Biochemist: The target is a ferric uptake regulator family protein from Mucilaginibacter conchicola.

Target sequence: MPFTRPGSDKKNDSMPNDINKLYKTPDNQAELQILAMLKKSEKGLDAEAIYFQLRETGLRISISSVYSKLKKLVGTNMVSKTSSEGRFVYVINS

Starting minibinder: DEVAIIKAEIKFLMRLIQSDDGIDREERKQIKRIIKRLLKELAAEAGGAGDEEEIEEFLDFLL

In silico complex, binder last:
């Protein structure tokens, strides 16, 4: 019977391949996760906390990508780099 | 190759600190902590805790 929802992954997700085993990060998901973490943090997070917390969720991302995404978020005014309690942290602007 | 990835990340952070372009003392401390954690991961991936202390001494000499 029926017809279960097909949207099977035989086309999008199967971008196969061995390159995915190497070092794959979905750009949109990393930015969204960074924003979500910053929304939960009222005092902000520094790059170290962001990087290692992303790794704990299983997202594989390089530290240079984390800095690049933070620089982009600051440049678009979605995040601010500020000093809090004697250290620099990133804080969401909304 | 995890070793190569970890080395590239350490190299990036060391160049960021050495450029000294507007990084203040607290952010420099944060980056040094990240480098030390990555060096420990590199030693574990490359095969031995025996190198970890030598790497930390070398890193303290450089930074």
């Amino acid at each position: 019977m029926p017809f279960t929802r097909p949207g099977s992954d035989k086309k999008n997700d199967s971008m196969p391949n061995d390159i995915n085993k190497l070092y794959k990060t979905p750009d949109n998901q990393a930015e969204l996760q960074i924003l979500a973490m910053l929304k939960k943090s009222e005092k902000g997070l520094d790059a170290e906390a962001i990087y290692f917390q992303l790794r704990e969720t299983g997202l594989r991302i390089s530290i240079s990508s984390v800095y690049s995404k933070l620089k982009k978020l600051v440049g678009t005014n979605m995040v601010s780099k500020t000093s809090s309690e004697g250290r620099f942290v990133y804080v969401i602007n909304s | 190759d995890e070793v190569a990835i970890i080395k590239a990340e350490i190299k990036f952070l060391m160049r960021l600190i050495q450029s000294d372009d507007g990084i203040d003392r607290e952010e420099r401390k944060q980056i040094k902590r990240i480098i030390k954690r990555l060096l420990k991961e590199l030693a574990a991936e490359a095969g031995g805790a025996g190198d970890e202390e030598e790497i930390e001494e070398f890193l303290d000499f450089l930074l």

All structures and binding outcomes here are computed predictions, not measurements.

The first trial makes the binder mutations E2Y and F12L. What happens?

Structural biologist: Predicted affinity decreases. Both sit in helix 1, but neither design can be placed reliably on the target, so contacts offer no explanation. The starting design remains the reference, the best so far, on which each trial builds.

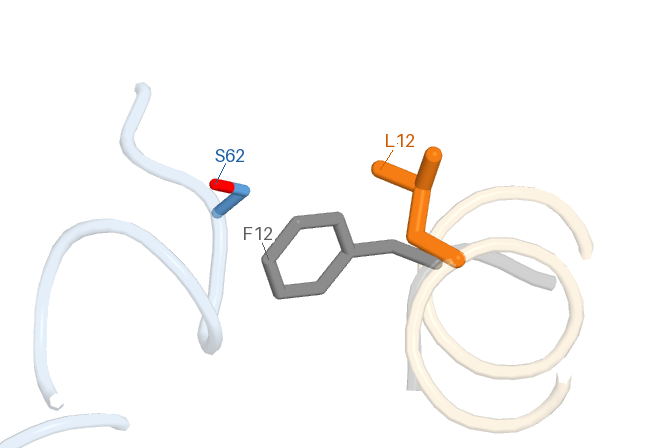
F12L near target Ser62, with the old binder overlaid on the new pose; the old side chain is gray, the new one orange and target residues blue. Dashes in these pictures mark polar contacts in a single prediction; a bond that most other predictions lack is treated as absent in the text.

Biochemist: What about L13D, L38N and L39V together?

Structural biologist: This is a far better predicted binder and becomes the reference. A defined pose appears: binder Asp13, in helix 1, rests against target Ile63 and hydrogen-bonds to the side chain and backbone of target Ser64, which leucine's side chain cannot do. In helix 2, binder Asn38 grazes target Tyr51, while Val39 makes no lasting contact. Those hydrogen bonds plausibly help, though no mutation is isolated.

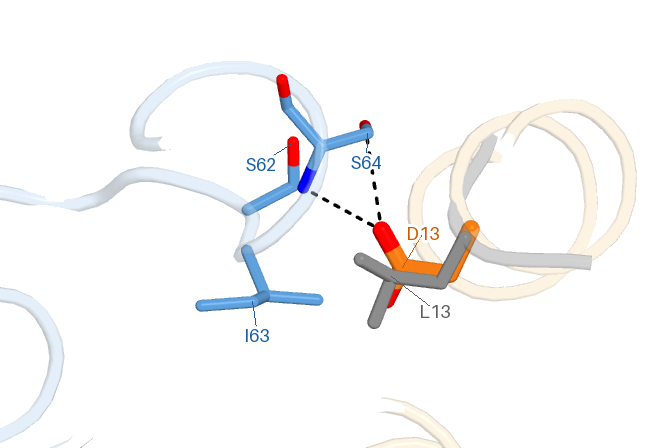
L13D with target Ser62, Ile63 and Ser64, the old binder overlaid on the new pose.

Biochemist: How do F12D and R37F fare?

Structural biologist: Predicted affinity is essentially unchanged, so the reference stays. Binder position 12 trades packing against target Asn17 and Ile19 for a backbone hydrogen bond to Ser64, and position 37 lies against target Phe52 either way. Binder Glu41 gains a salt bridge to target Arg60, while binder Glu9 loses target Ile19 and Tyr23. Gains and losses may cancel.

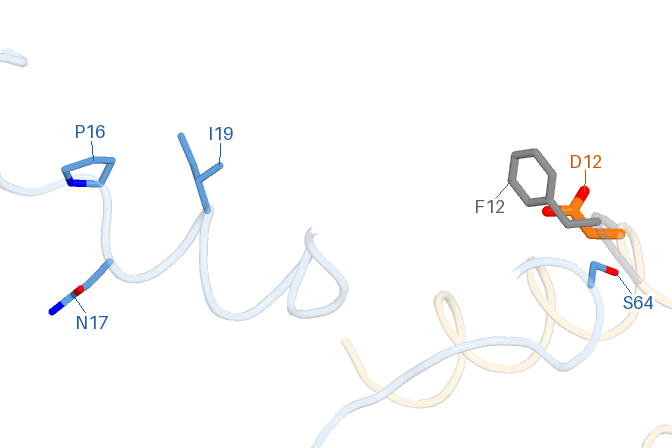
F12D with target Pro16, Asn17, Ile19 and Ser64.

Biochemist: And G22S, in the loop after helix 1?

Structural biologist: Predicted affinity increases, and Ser22 joins the reference. The glycine only brushes target Lys81, and the serine has no consistent contact, but binder Asp20 gains a salt bridge to target Lys71. Replacing a flexible glycine may steady the loop.

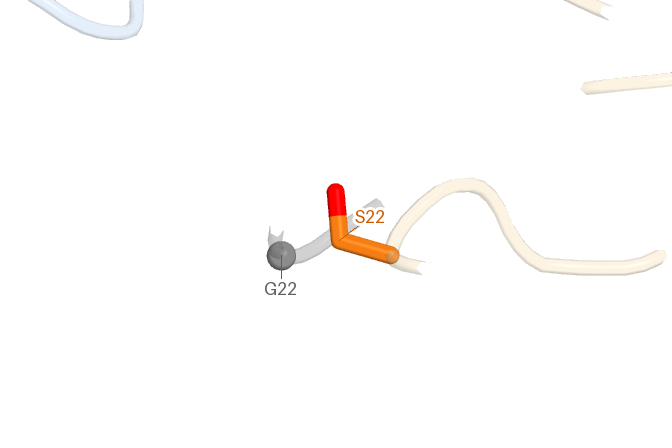
G22S, with no target residue close enough to draw.

Biochemist: What comes of R15Q, L59Y and L62E?

Structural biologist: They give a poorer predicted binder and are dropped. These positions, in helices 1 and 3, have no stable target contact before or after. Binder Glu27 even gains a hydrogen bond to target Tyr90, so the contacts leave the decline unexplained.

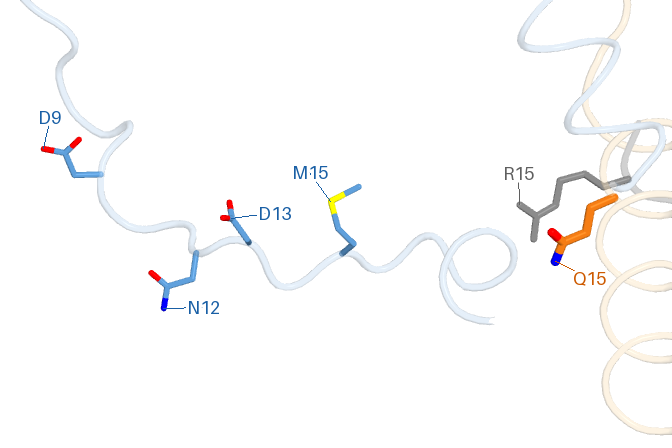
R15Q with target Asp9, Asn12, Asp13 and Met15.

Biochemist: What do L16A and I23L do?

Structural biologist: The pair increases predicted affinity and is carried forward. Binder Leu16 lies against target Ser64 and Tyr67, whereas alanine just reaches Ser64; in the loop, Leu23 newly grazes target Lys71. The binder repositions: its Glu9 hydrogen-bonds to target Tyr51, and its Phe12 and Asp13 engage target Ser62. Binder Ile5 and Glu9 leave target Tyr23, and Asp13 leaves target Ile63. A smaller residue at 16 may let helix 1 settle differently, but either mutation could be responsible.

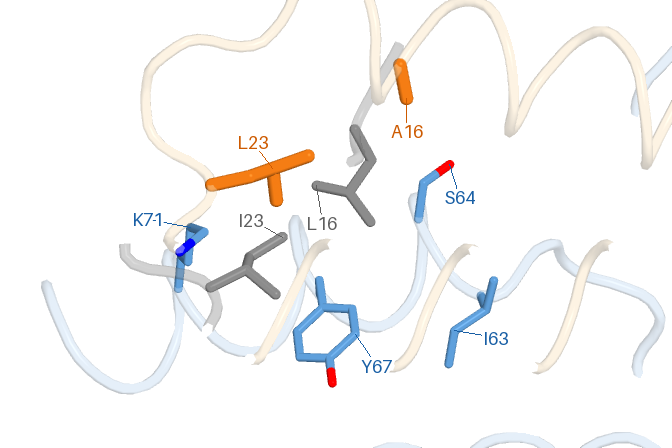
L16A and I23L with target Ile63, Ser64, Tyr67 and Lys71.

Biochemist: How does Q30E, in helix 2, compare?

Structural biologist: Predicted affinity decreases sharply, so the binder keeps Gln30. Both side chains sit against target Tyr67, and glutamate adds a hydrogen bond to it, but also puts a negative charge near target Asp46. That repulsion, with binder Ile31 losing target Ser64, probably outweighs a new salt bridge between binder Arg37 and target Glu48.

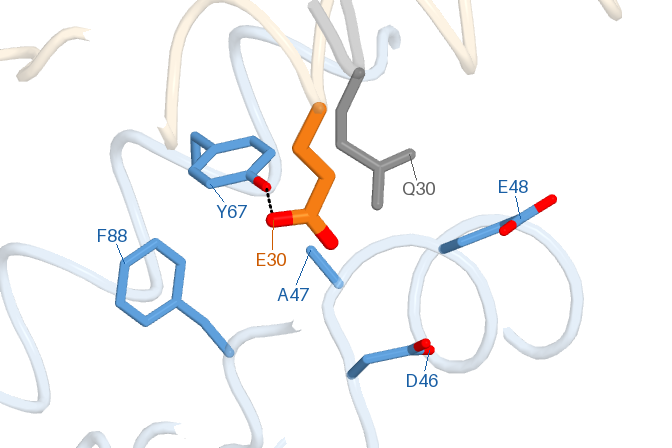
Q30E with target Asp46, Glu48, Tyr67 and Phe88.

Biochemist: Where do S19T, D21P and E53A lead?

Structural biologist: To a far poorer predicted binder with no dependable pose, so the reference stands. None of the original residues holds a target contact. Proline might distort the loop, or branched threonine unsettle the end of helix 1, but that is conjecture.

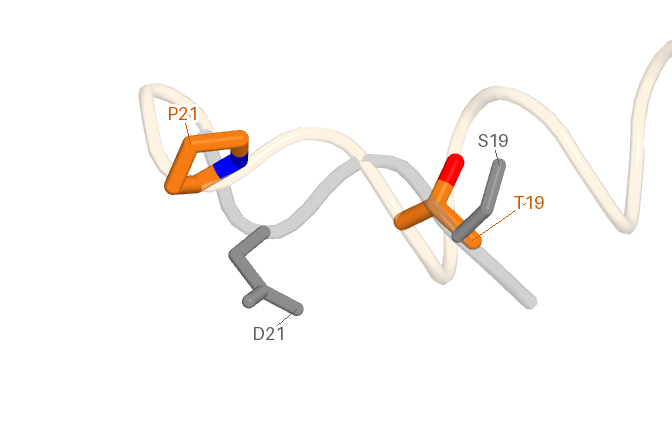
S19T and D21P, with no target residue within drawing distance.

Biochemist: What about E26R and A43R, both in helix 2?

Structural biologist: There is a large decrease in predicted affinity, and neither is kept. Neither original residue engages the target; afterwards binder Arg26 meets target Gly86, while Arg43 stays free. The pose moves, and binder Glu27 exchanges its salt bridge to target Lys71 for packing against Phe88. Binder Gln30 and Ile31 lose target Tyr67 and Ser64, respectively. Added positive charge may suit this largely basic site badly.

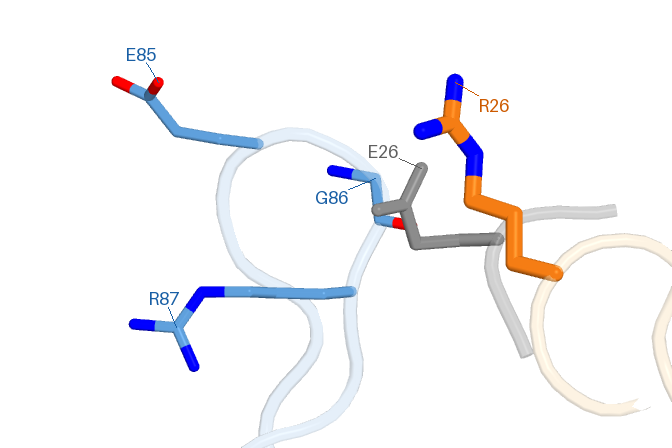
E26R with target Glu85, Gly86 and Arg87.

Biochemist: And the single loop mutation D24S?

Structural biologist: It makes a much poorer predicted binder and is discarded. Binder Asp24 forms a salt bridge with target Lys81, which neutral serine cannot replace, and the variant has no clear placement. This charge pair appears to anchor the loop.

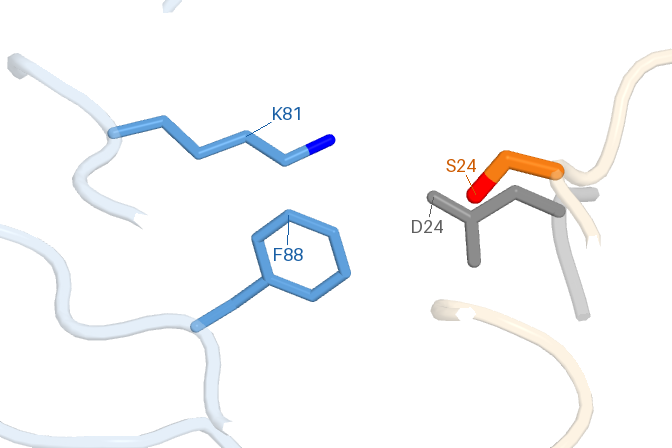
D24S with target Lys81 and Phe88.

Biochemist: What happens with E27L?

Structural biologist: Predicted affinity decreases steeply, so Glu27 stays. From helix 2, this binder glutamate lies against target Tyr67 and pairs with both Lys71 and Lys81. Leucine could offer packing but no charge, and the pose becomes uncertain, suggesting that the salt bridges matter.

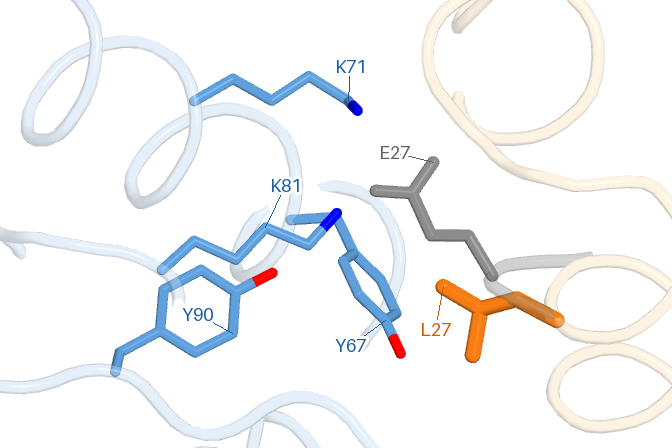
E27L overlaid on the earlier pose, with target Tyr67, Lys71, Lys81 and Tyr90.

Biochemist: How does the trial with F12N and R28K turn out?

Structural biologist: The variant is a far poorer predicted binder, without a reliable pose, and is set aside. In the reference, binder Phe12 rests on target Ser62, while binder Arg28 has no regular partner on the target. Losing the ring is the likelier cause, though this trial cannot separate the two.

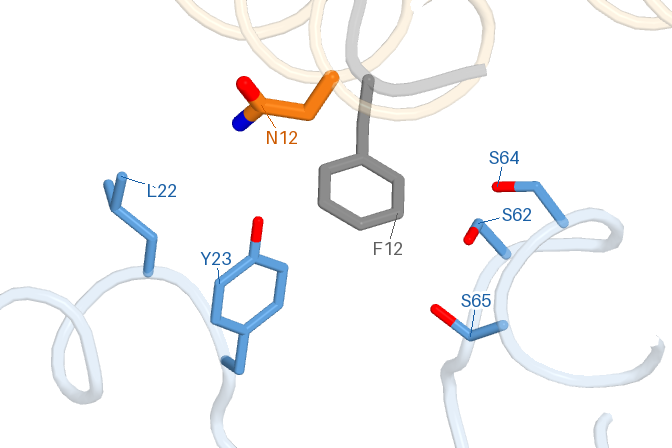
F12N overlaid on the earlier pose, with target Tyr23, Ser62, Ser64 and Ser65.

Biochemist: What about E2I, E26R and L63Q?

Structural biologist: Together they greatly decrease predicted affinity, and the reference holds. No clear pose emerges. Isoleucine cannot keep binder Glu2's salt bridge to target Arg60, while binder Glu26 and Leu63 have no firm contacts to lose. The shift toward positive charge may also contribute.

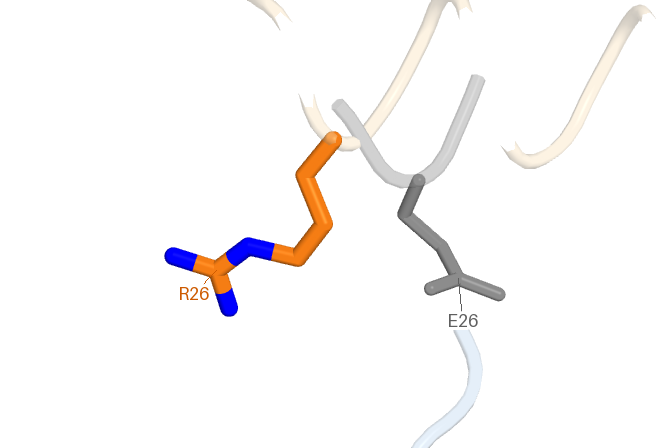
E26R, with no target residue near enough to show.

Biochemist: And E2W, E27Q and R37N?

Structural biologist: That design is a much poorer predicted binder, with an unresolved pose, and is not retained. It removes the binder charges that pair with target Arg60, Lys71 and Lys81, and shortens the side chain lying against target Phe52. Glutamine has glutamate's shape without its charge, so this agrees with E27L, although any of the three could matter.

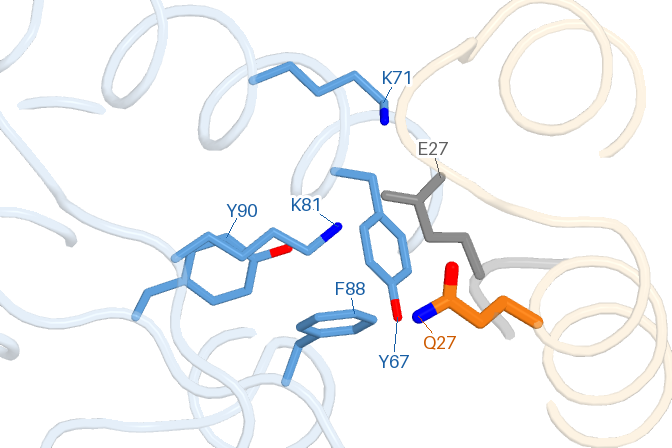
E27Q overlaid on the earlier pose, with target Tyr67, Lys71 and Lys81.

Biochemist: What if F12N is paired with E26R?

Structural biologist: Predicted affinity decreases markedly, leaving the reference in place. The binder loses the ring that meets target Ser62, reverses a charge outside the direct contacts, and no longer docks convincingly. Both mutations recur in unfavorable combinations, but neither is tested alone.

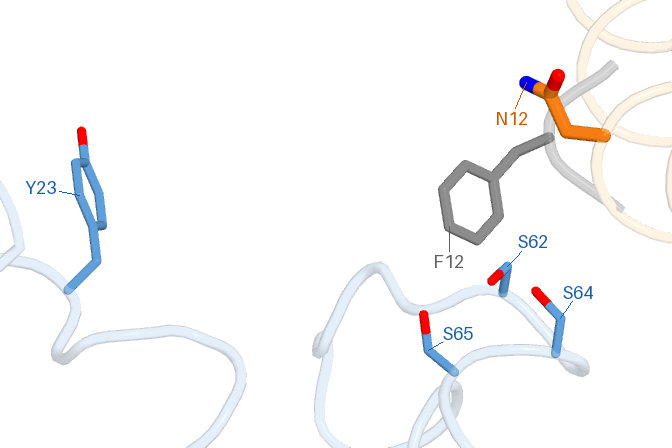
F12N with target Tyr23, Ser62, Ser64 and Ser65.

Biochemist: How about E9L and A16G, in helix 1?

Structural biologist: A far poorer predicted binder results, with no trustworthy pose, and both are dropped. Binder Glu9 hydrogen-bonds to target Tyr51, forms salt bridges with Arg55 and Arg60, and touches Ser62; leucine cannot supply those polar interactions. Glycine removes binder Ala16's light contact with target Ser64 and may also weaken the helix.

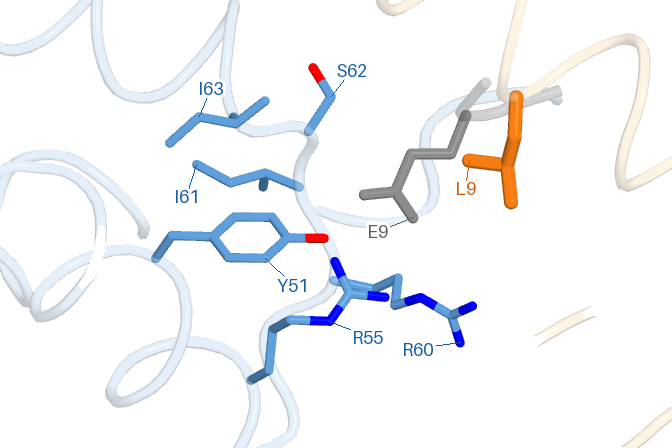
E9L overlaid on the earlier pose, with target Tyr51, Arg55, Arg60 and Ser62.

Biochemist: What does S22I do?

Structural biologist: Predicted affinity stays about level, and the reference keeps serine. Either side chain only skims target Lys71. Target Arg55 switches its salt bridge from binder Glu9 to Glu2, while binder Ile5 and Glu9 gain packing against target Arg60 and Tyr51, respectively. Perhaps replacing glycine matters more here than which residue replaces it.

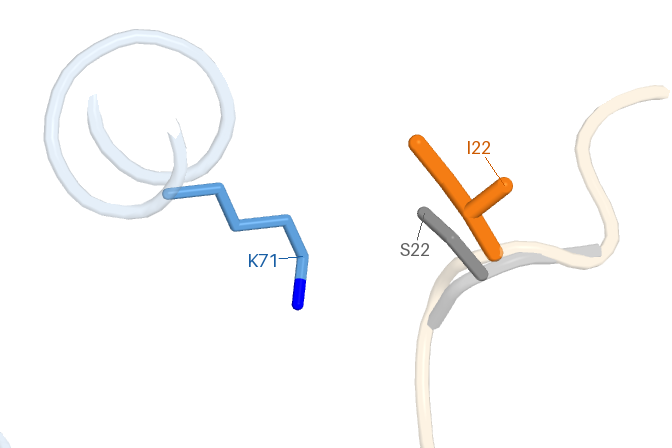
S22I with target Lys71.

Biochemist: And F12V on its own?

Structural biologist: It causes a large decrease in predicted affinity, so Phe12 stays. Where the ring sits against target Ser62, valine only grazes Ser62 and Ser64, and binder Glu9 loses its salt bridge to target Arg60. The larger residue seems to support this particular pose; F12D is tolerated alongside R37F, but before the binder repositions.

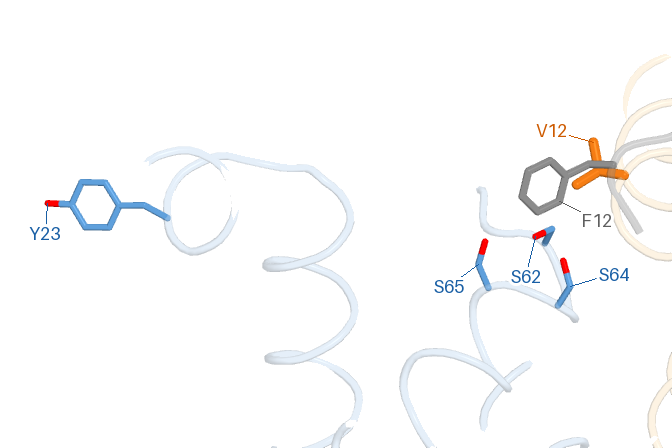
F12V with target Tyr23, Ser62, Ser64 and Ser65.

Biochemist: Which design is best overall?

Structural biologist: The one carrying L13D, L16A, G22S, I23L, L38N and L39V. It is a far better predicted binder than the start, with a confidently modelled interface.

Final sequence: DEVAIIKAEIKFDMRAIQSDDSLDREERKQIKRIIKRNVKELAAEAGGAGDEEEIEEFLDFLL

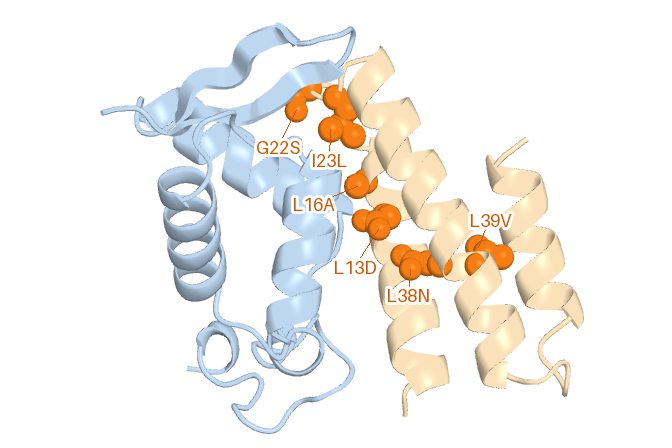
The final complex, with the target pale blue, the binder pale orange and side chains that differ from the start as orange spheres.

Biochemist: So what does this target want from a binder?

Structural biologist: The predictions favor acidic side chains facing two basic patches: binder Asp24 and Glu27 at the target's Lys71 and Lys81 patch, and binder Glu2 and Glu9 at its Arg55 and Arg60 patch. Single mutations support the first pair; evidence for the second comes from combinations. They also favor a hydrogen-bond acceptor, Asp13, facing target Ser62 and Ser64, with bulky binder Phe12 beside it.

In helix 2, binder Ile31 and Ile34 provide hydrophobic packing across target Tyr51, Phe52, Ile63 and Tyr67. Binder Arg33 pairs with target Glu48, binder Arg37 leans on target Phe52, and binder Asn38 hydrogen-bonds to target Tyr51, though none of these is tested alone.

The predictions favor neutral glutamine at binder position 30, avoiding negative charge near target Asp46. They disfavor glycine at 22, valine at 12, removing the acidic anchors and, less certainly, arginine at 26.